# Mutating a nanobody against a ParE-like toxin domain

The target was a bacterial ParE-like toxin domain-containing protein: MIGKTHRRFWKAFEKLPVPIQNLAREKYALWKRDPFHPSLRFEERRNGICVVRIGTGYRAIGSREGDIIVWFWIGTHEEYNRFRF

The starting binder was a 124-residue nanobody: EVQLVESGGGVVQPGGSLRLSCAASGFTSDISIWYWYRQAAGIERELIASIIDDDITYYADSVKGRFTISRDNSENTMYLQMNSLRAEDTGLYYCVKKVILIISGVPYISPNHWGQGTLVTVSS

Predicted starting complex, target first:
Amino acid sequence: MIGKTHRRFWKAFEKLPVPIQNLAREKYALWKRDPFHPSLRFEERRNGICVVRIGTGYRAIGSREGDIIVWFWIGTHEEYNRFRF
Amino acid sequence: EVQLVESGGGVVQPGGSLRLSCAASGFTSDISIWYWYRQAAGIERELIASIIDDDITYYADSVKGRFTISRDNSENTMYLQMNSLRAEDTGLYYCVKKVILIISGVPYISPNHWGQGTLVTVSS
Repeated sequence: MIGKTHRRFWKAFEKLPVPIQNLAREKYALWKRDPFHPSLRFEERRNGICVVRIGTGYRAIGSREGDIIVWFWIGTHEEYNRFRF
Repeated sequence: EVQLVESGGGVVQPGGSLRLSCAASGFTSDISIWYWYRQAAGIERELIASIIDDDITYYADSVKGRFTISRDNSENTMYLQMNSLRAEDTGLYYCVKKVILIISGVPYISPNHWGQGTLVTVSS
């Protein structure tokens, strides 16, 4: 799978606590290497929506088409729970 | 109502060039992702190129180095410049767009919207 990151992802990323920014970088590197690693909890939902776990309290969201995923959002688990897919 | 209209298809000899256009209307978005797909007879649709509204691109290996995707922000138009065309490039070419709208931190993700397609024939 091929990952691309939208500038809006980085705008959300910059608001995260620094330890979470570091964890997100580690998880993205892991995802590129092994997207189905159990610690990522990588899921594909309806309409090509993809989600990964960034520790217990954070999630990242992407949009998949074929082998391409565009990561466009990262935030808290609570913020993620407000999304409707 | 959203609309995608492809143009620029036609008949060309091997080695030739064509430029496809896709004009979009009715879309509102915070993030736009554009795709070109093609479909030859009897074959599944193939994703060949993509461009995101911040100009990040993708190309399938089958077209890399020969095709260039681009867009014009002011015209809400996407293009595919196809050079060094080969017989295997013959097919129906579809413009596809997906949009994401973020309202109060909540994303709303559209389905893929498909154009009707424009036919490219490479023959001699």

The site centered on a hydrophobic patch on the target's strands, including Ile68, Val70 and Phe72, along with the polar residues Lys4, His6, Arg8 and Glu65. The nanobody's CDR1 reached from Arg8 to Glu65, its CDR2 lay against the target's first few residues, Ile68 and Val70, and its CDR3 covered Phe72 and Phe83. Numbering runs sequentially along each chain, without an antibody scheme.

All structures and binding outcomes here were computed, and none was checked by experiment. Each variant was built on the best one so far, called the working design.

1. Relative to the starting design, I100P was predicted to bind worse. Ile100 in CDR3 had rested against the target's Phe72, and with proline there the complex could not be modelled reliably. Proline may have cost that hydrophobic contact or distorted the loop's backbone, and the mutation was dropped.

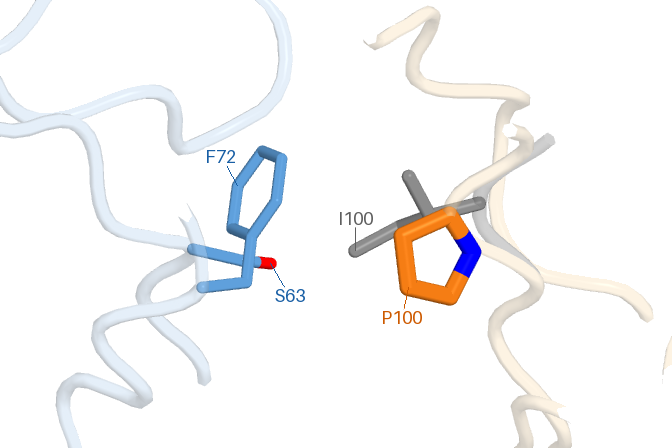
I100P near the target's Ser63 and Phe72, with the old side chain in gray, the new one in orange and target residues in blue. Dashes in these pictures mark polar contacts in a single prediction; the text goes by what most predictions agree on, which may be fewer bonds.

2. I31F left the binder about as able to bind the target, by prediction. Ile31 in CDR1 had touched the target's His6, Arg8 and Phe72, while phenylalanine reached only His6 and Arg8. The binder's Asp30 also stopped packing against Arg8, and its Lys98 lost a hydrogen bond to the target's Ser63. These losses apparently cost little, but isoleucine stayed.

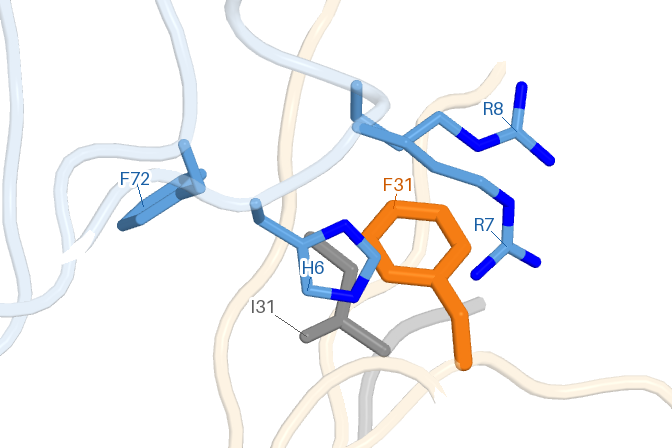
I31F beside the target's His6, Arg7, Arg8 and Phe72.

3. With G105I and P107Y together, the modelled complex was about as tight as before. In CDR3, Ile105 leaned on the target's Arg82, where glycine had only grazed Trp73 and Phe83. Tyr107 kept proline's contact with the target's Phe83 but lost Phe72. Neighboring binder residues picked up the target's Asn47, Arg84 and Phe85, so gains and losses may have cancelled. Neither mutation was kept.

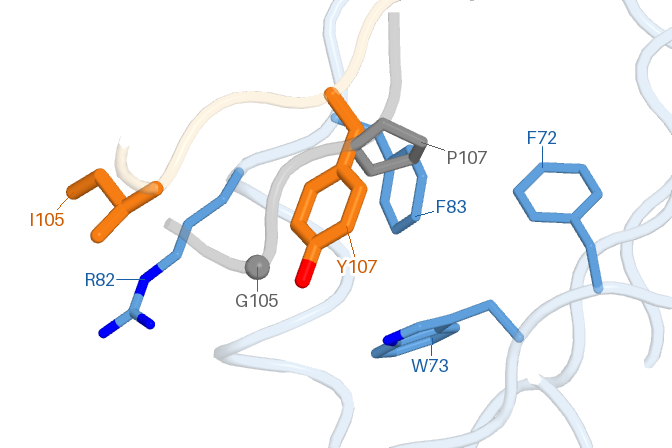
G105I and P107Y with the target's Phe72, Trp73, Arg82 and Phe83.

4. D30Q seemed to make little difference to predicted binding. Asp30 in CDR1 had formed a salt bridge with the target's Arg8, and neutral glutamine lay against that arginine without one. The charge pairing therefore probably contributed little, and the working design stayed as it was.

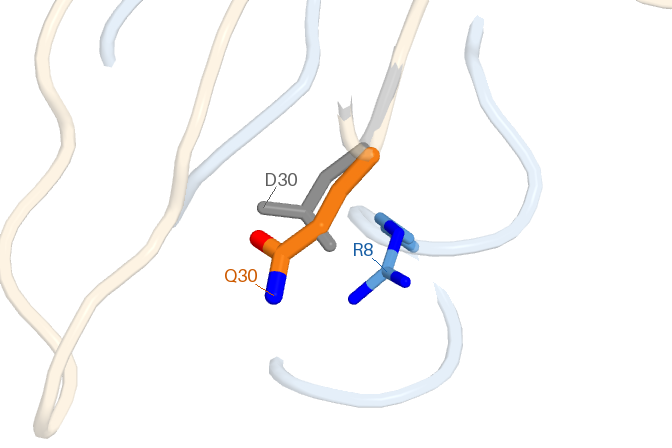
D30Q next to the target's Arg8.

5. Combining I31F with V106P left the computed strength of the interface about the same. This time the binder's Phe31 touched the target's Arg8 and Phe72 but not His6, and its Asp30 came away from Arg8. In CDR3, Pro106 gave up valine's contact with the target's Phe83. The binder's Pro107 traded Phe72 for a backbone hydrogen bond to the target's Arg84, while its Ile102 gained the target's Phe72 and Trp73. The pair was set aside.

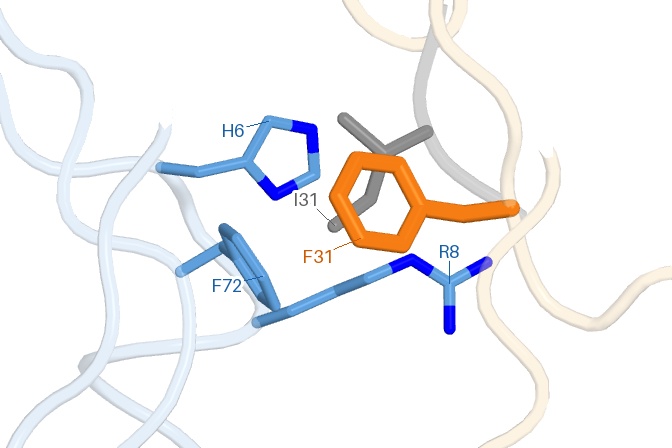
I31F, one of the paired mutations, with the target's His6, Arg8 and Phe72.

6. V106G brought a gain in predicted affinity. Val106 in CDR3 had packed against the target's Phe83, which glycine hardly reached. Elsewhere, however, the binder's Ile102 settled onto the target's Phe72, and its Ile52 onto the target's Lys4. Glycine allows backbone angles that valine disfavors, which may have let the loop seat better. This became the working design.

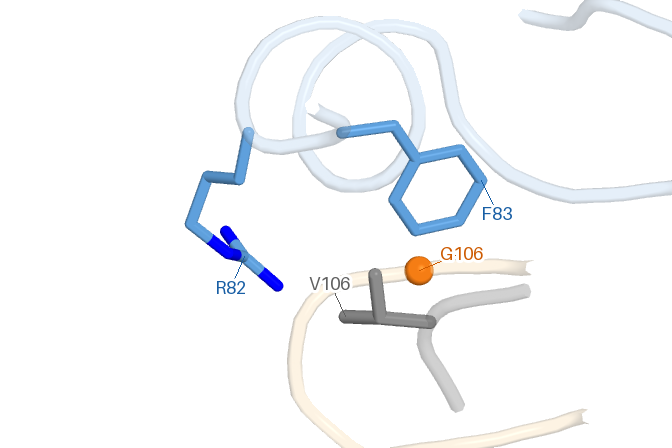
V106G near the target's Arg82 and Phe83.

7. Compared with the new working design, P107L was expected to bind about the same. Pro107 in CDR3 now sat among the target's Phe72, Phe83 and Phe85. Leucine held on to those rings and also reached the target's Ile61, but the extra reach brought no clear benefit, so proline stayed.

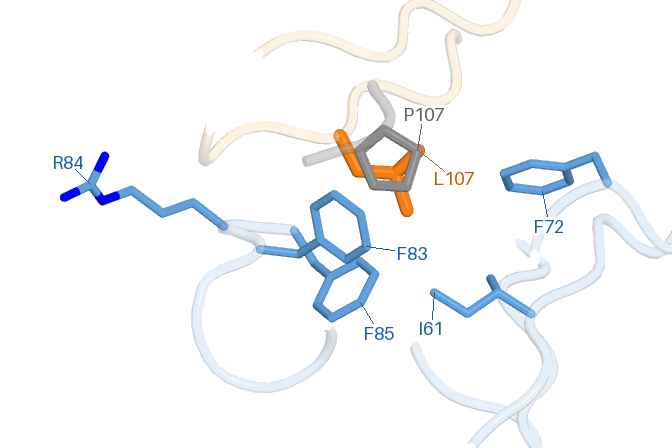
P107L among the target's Ile61, Phe72, Phe83 and Phe85.

8. P107I was predicted to leave the nanobody roughly as capable of binding. Isoleucine met the same target phenylalanines as proline had. Together with the leucine result, this suggested that the aromatic cluster accepted several aliphatic shapes and did not depend on proline's ring. The mutation was not adopted.

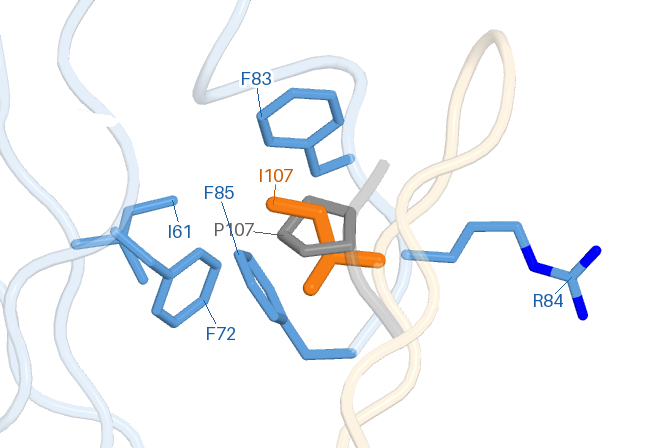
P107I among the target's Ile61, Phe72, Phe83 and Phe85.

9. The N112K complex was modelled as about as tight as the working design's. Asn112 in CDR3 had hydrogen-bonded to the target's Glu65, and lysine lay against it in a salt bridge. The cost of desolvating and ordering a long charged side chain may have offset the attraction. Asparagine remained.

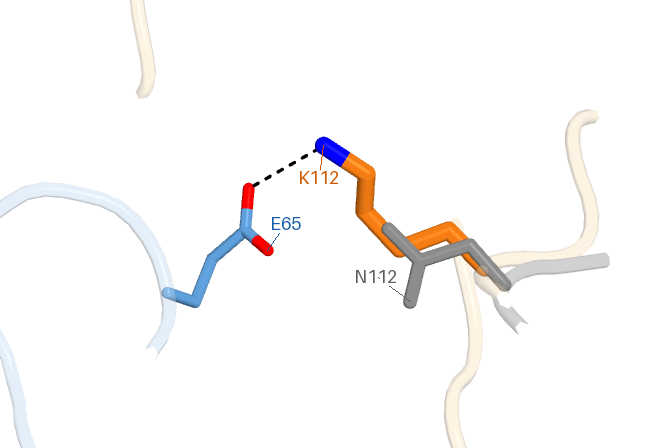
N112K beside the target's Glu65.

10. S50R and D53G together appeared strongly unfavorable to predicted binding. In CDR2, Ser50 had just brushed the target's Ile68, while Asp53 had made a hydrogen bond to its His6 and a salt bridge with its Arg7. No dependable structure emerged for the variant. A bulky charge beside the hydrophobic patch or the loss of aspartate's polar contacts could each have been responsible, and both mutations were discarded.

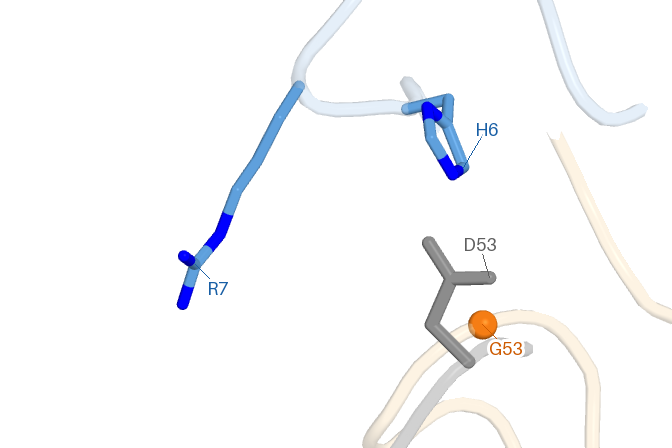
D53G, one of the paired mutations, near the target's His6 and Arg7.

11. According to the model, I109V left the interface about as strong. Ile109 in CDR3 had spanned the target's Ile49 and Phe72, and the shorter valine touched only Ile49. The binder's Ile52 also slipped off the target's Lys4. Other CDR3 residues may have covered Phe72 well enough, but with nothing gained, isoleucine was retained.

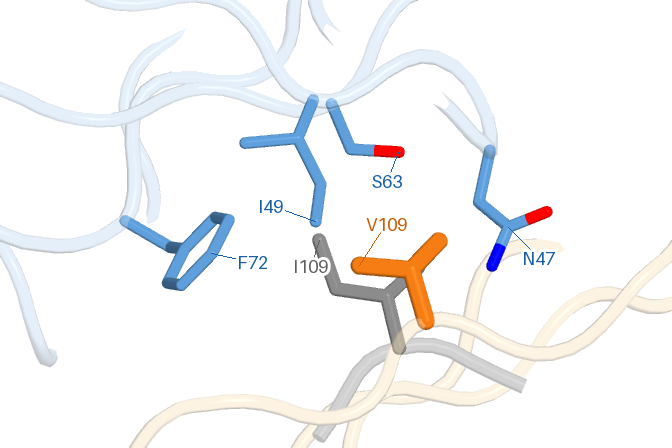
I109V with the target's Asn47, Ile49, Ser63 and Phe72.

12. I52L raised the predicted affinity. Ile52 in CDR2 had touched the target's Lys4 and Val70, and leucine kept only Val70. The binder's nearby Asp54, however, now packed against the target's His6 and hydrogen-bonded to its Arg7 backbone, while Ile102 in CDR3 lost the target's Arg8. Moving the side chain's branch away from the backbone may have helped CDR2 fit. I52L joined V106G in the working design.

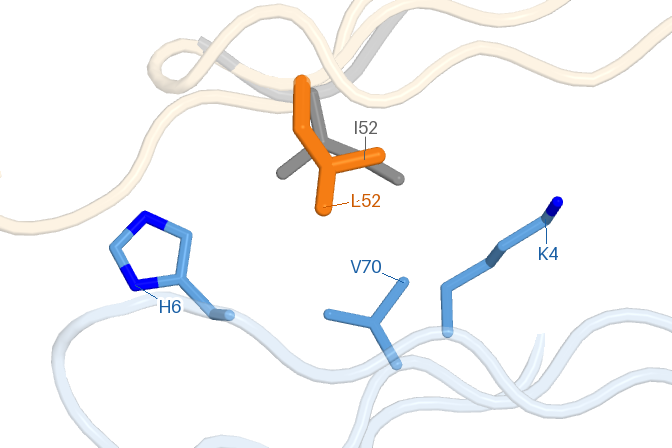
I52L beside the target's Lys4, His6 and Val70.

13. Against that working design, G106M was predicted to bind worse. Methionine lay on the target's Arg82 and Phe83, where glycine had made almost no contact. But the binder's Gly105 lost a backbone hydrogen bond to the target's Arg84, and its Ile102 shifted from the target's Phe72 to Arg8. Once again, loop placement seemed to matter more than side-chain contact at this position, and glycine stayed.

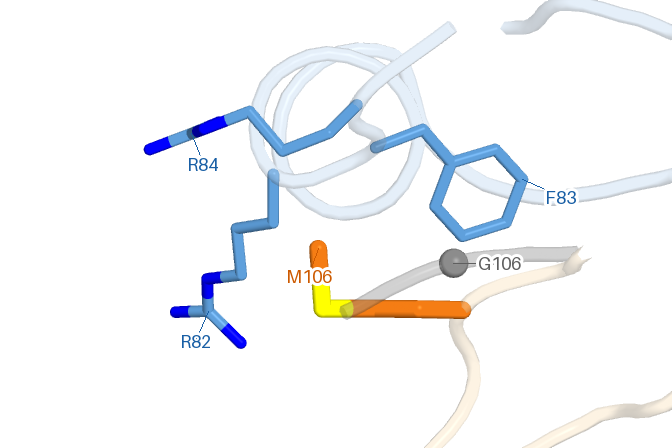
G106M near the target's Arg82, Phe83 and Arg84.

14. D53S was expected to leave the binder less able to bind the target. Both aspartate and serine at this CDR2 position hydrogen-bonded to the target's His6, so the contacts did not explain the drop. A negative charge may simply have suited a target stretch rich in lysine and arginine. Aspartate was kept.

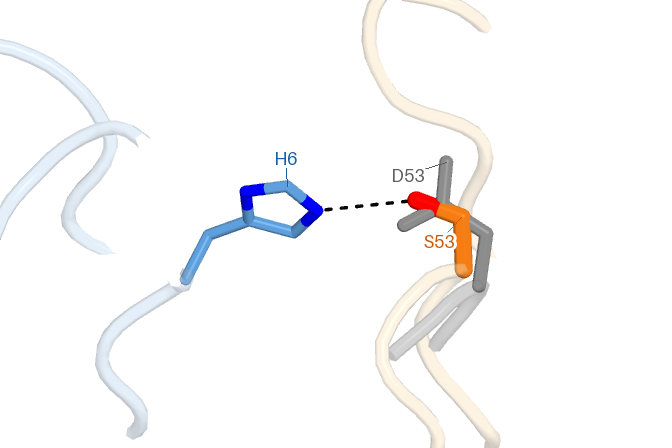
D53S next to the target's His6.

15. With D54Q and Y58L, the modelled complex was far less tight. In CDR2, Gln54 lost aspartate's hold on the target's His6 and Arg7 backbone. Leu58 kept tyrosine's contacts with the target's Ile2 and Ile68 and added Lys4. Hydrogen bonds from the binder's Asp53 to His6 and from its Thr57 backbone to Lys4 also disappeared. The loop's polar network seemed to have unravelled, though neither mutation could be blamed alone, and both were rejected.

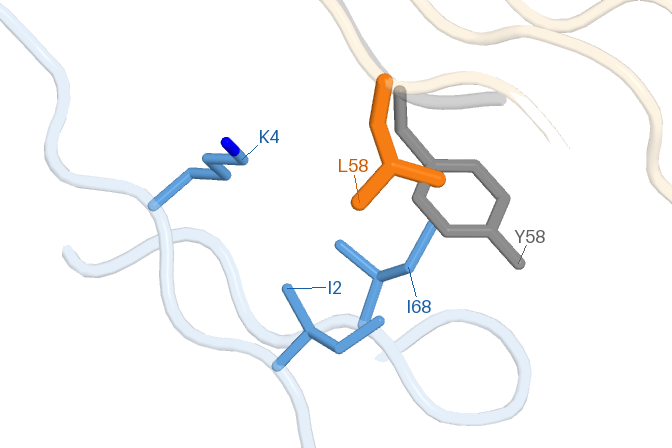
Y58L, one of the paired mutations, with the target's Ile2, Lys4 and Ile68.

16. Y35K and S50M together appeared favorable to predicted binding. Tyr35 in CDR1 had rested on the target's Glu65, and lysine formed a salt bridge with it. In CDR2, where serine had scarcely reached the target's Ile68, Met50 lay across Glu65, Ile68 and Val70. The binder's Ile33 and Lys98 also closed in on Glu65, although its Tyr37 and Asn112 lost their hydrogen bonds there. Charge pairing, fuller packing or both may have helped, and the pair was carried forward.

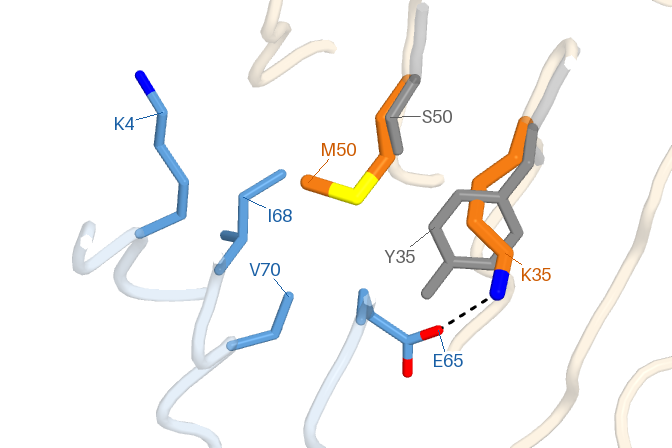
Y35K and S50M with the target's Lys4, Glu65, Ile68 and Val70.

The best design carried Y35K, S50M, I52L and V106G, and was predicted to bind far better than the start: EVQLVESGGGVVQPGGSLRLSCAASGFTSDISIWKWYRQAAGIERELIAMILDDDITYYADSVKGRFTISRDNSENTMYLQMNSLRAEDTGLYYCVKKVILIISGGPYISPNHWGQGTLVTVSS

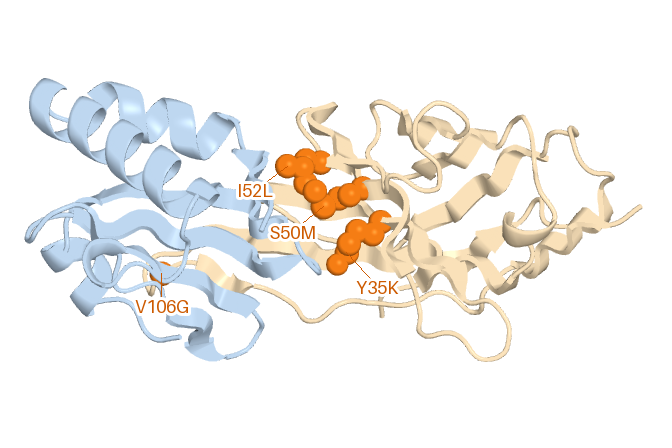
The whole final complex, with the target in pale blue, the binder in pale orange and side chains that differ from the start as orange spheres.

Overall, the predictions favored hydrophobic cover for the target's strands. The binder's Ile33, Met50, Leu52 and Tyr58 supplied it around the target's Ile68 and Val70, and its Ile31, Ile100, Ile102, Pro107 and Ile109 surrounded the target's Phe72. Binder positions 107 and 109 tolerated other aliphatic side chains, while position 106 did best as glycine.

The predictions also favored complementary charge around that patch: aspartates at binder positions 53 and 54 facing the target's His6 and Arg7, and lysines at 35 and 98 facing its Glu65, although Lys35 was only ever tested alongside Met50. Not every salt bridge counted, since removing one at binder position 30 or adding one at 112 changed little.

They argued against proline at binder position 100, methionine at 106 and serine at 53, and most strongly against the CDR2 pairs S50R with D53G and D54Q with Y58L, each of which removed an aspartate. A mutated residue's own contacts were often a poor guide, and the favored side chains tended to be those that also let their neighbors settle against the target.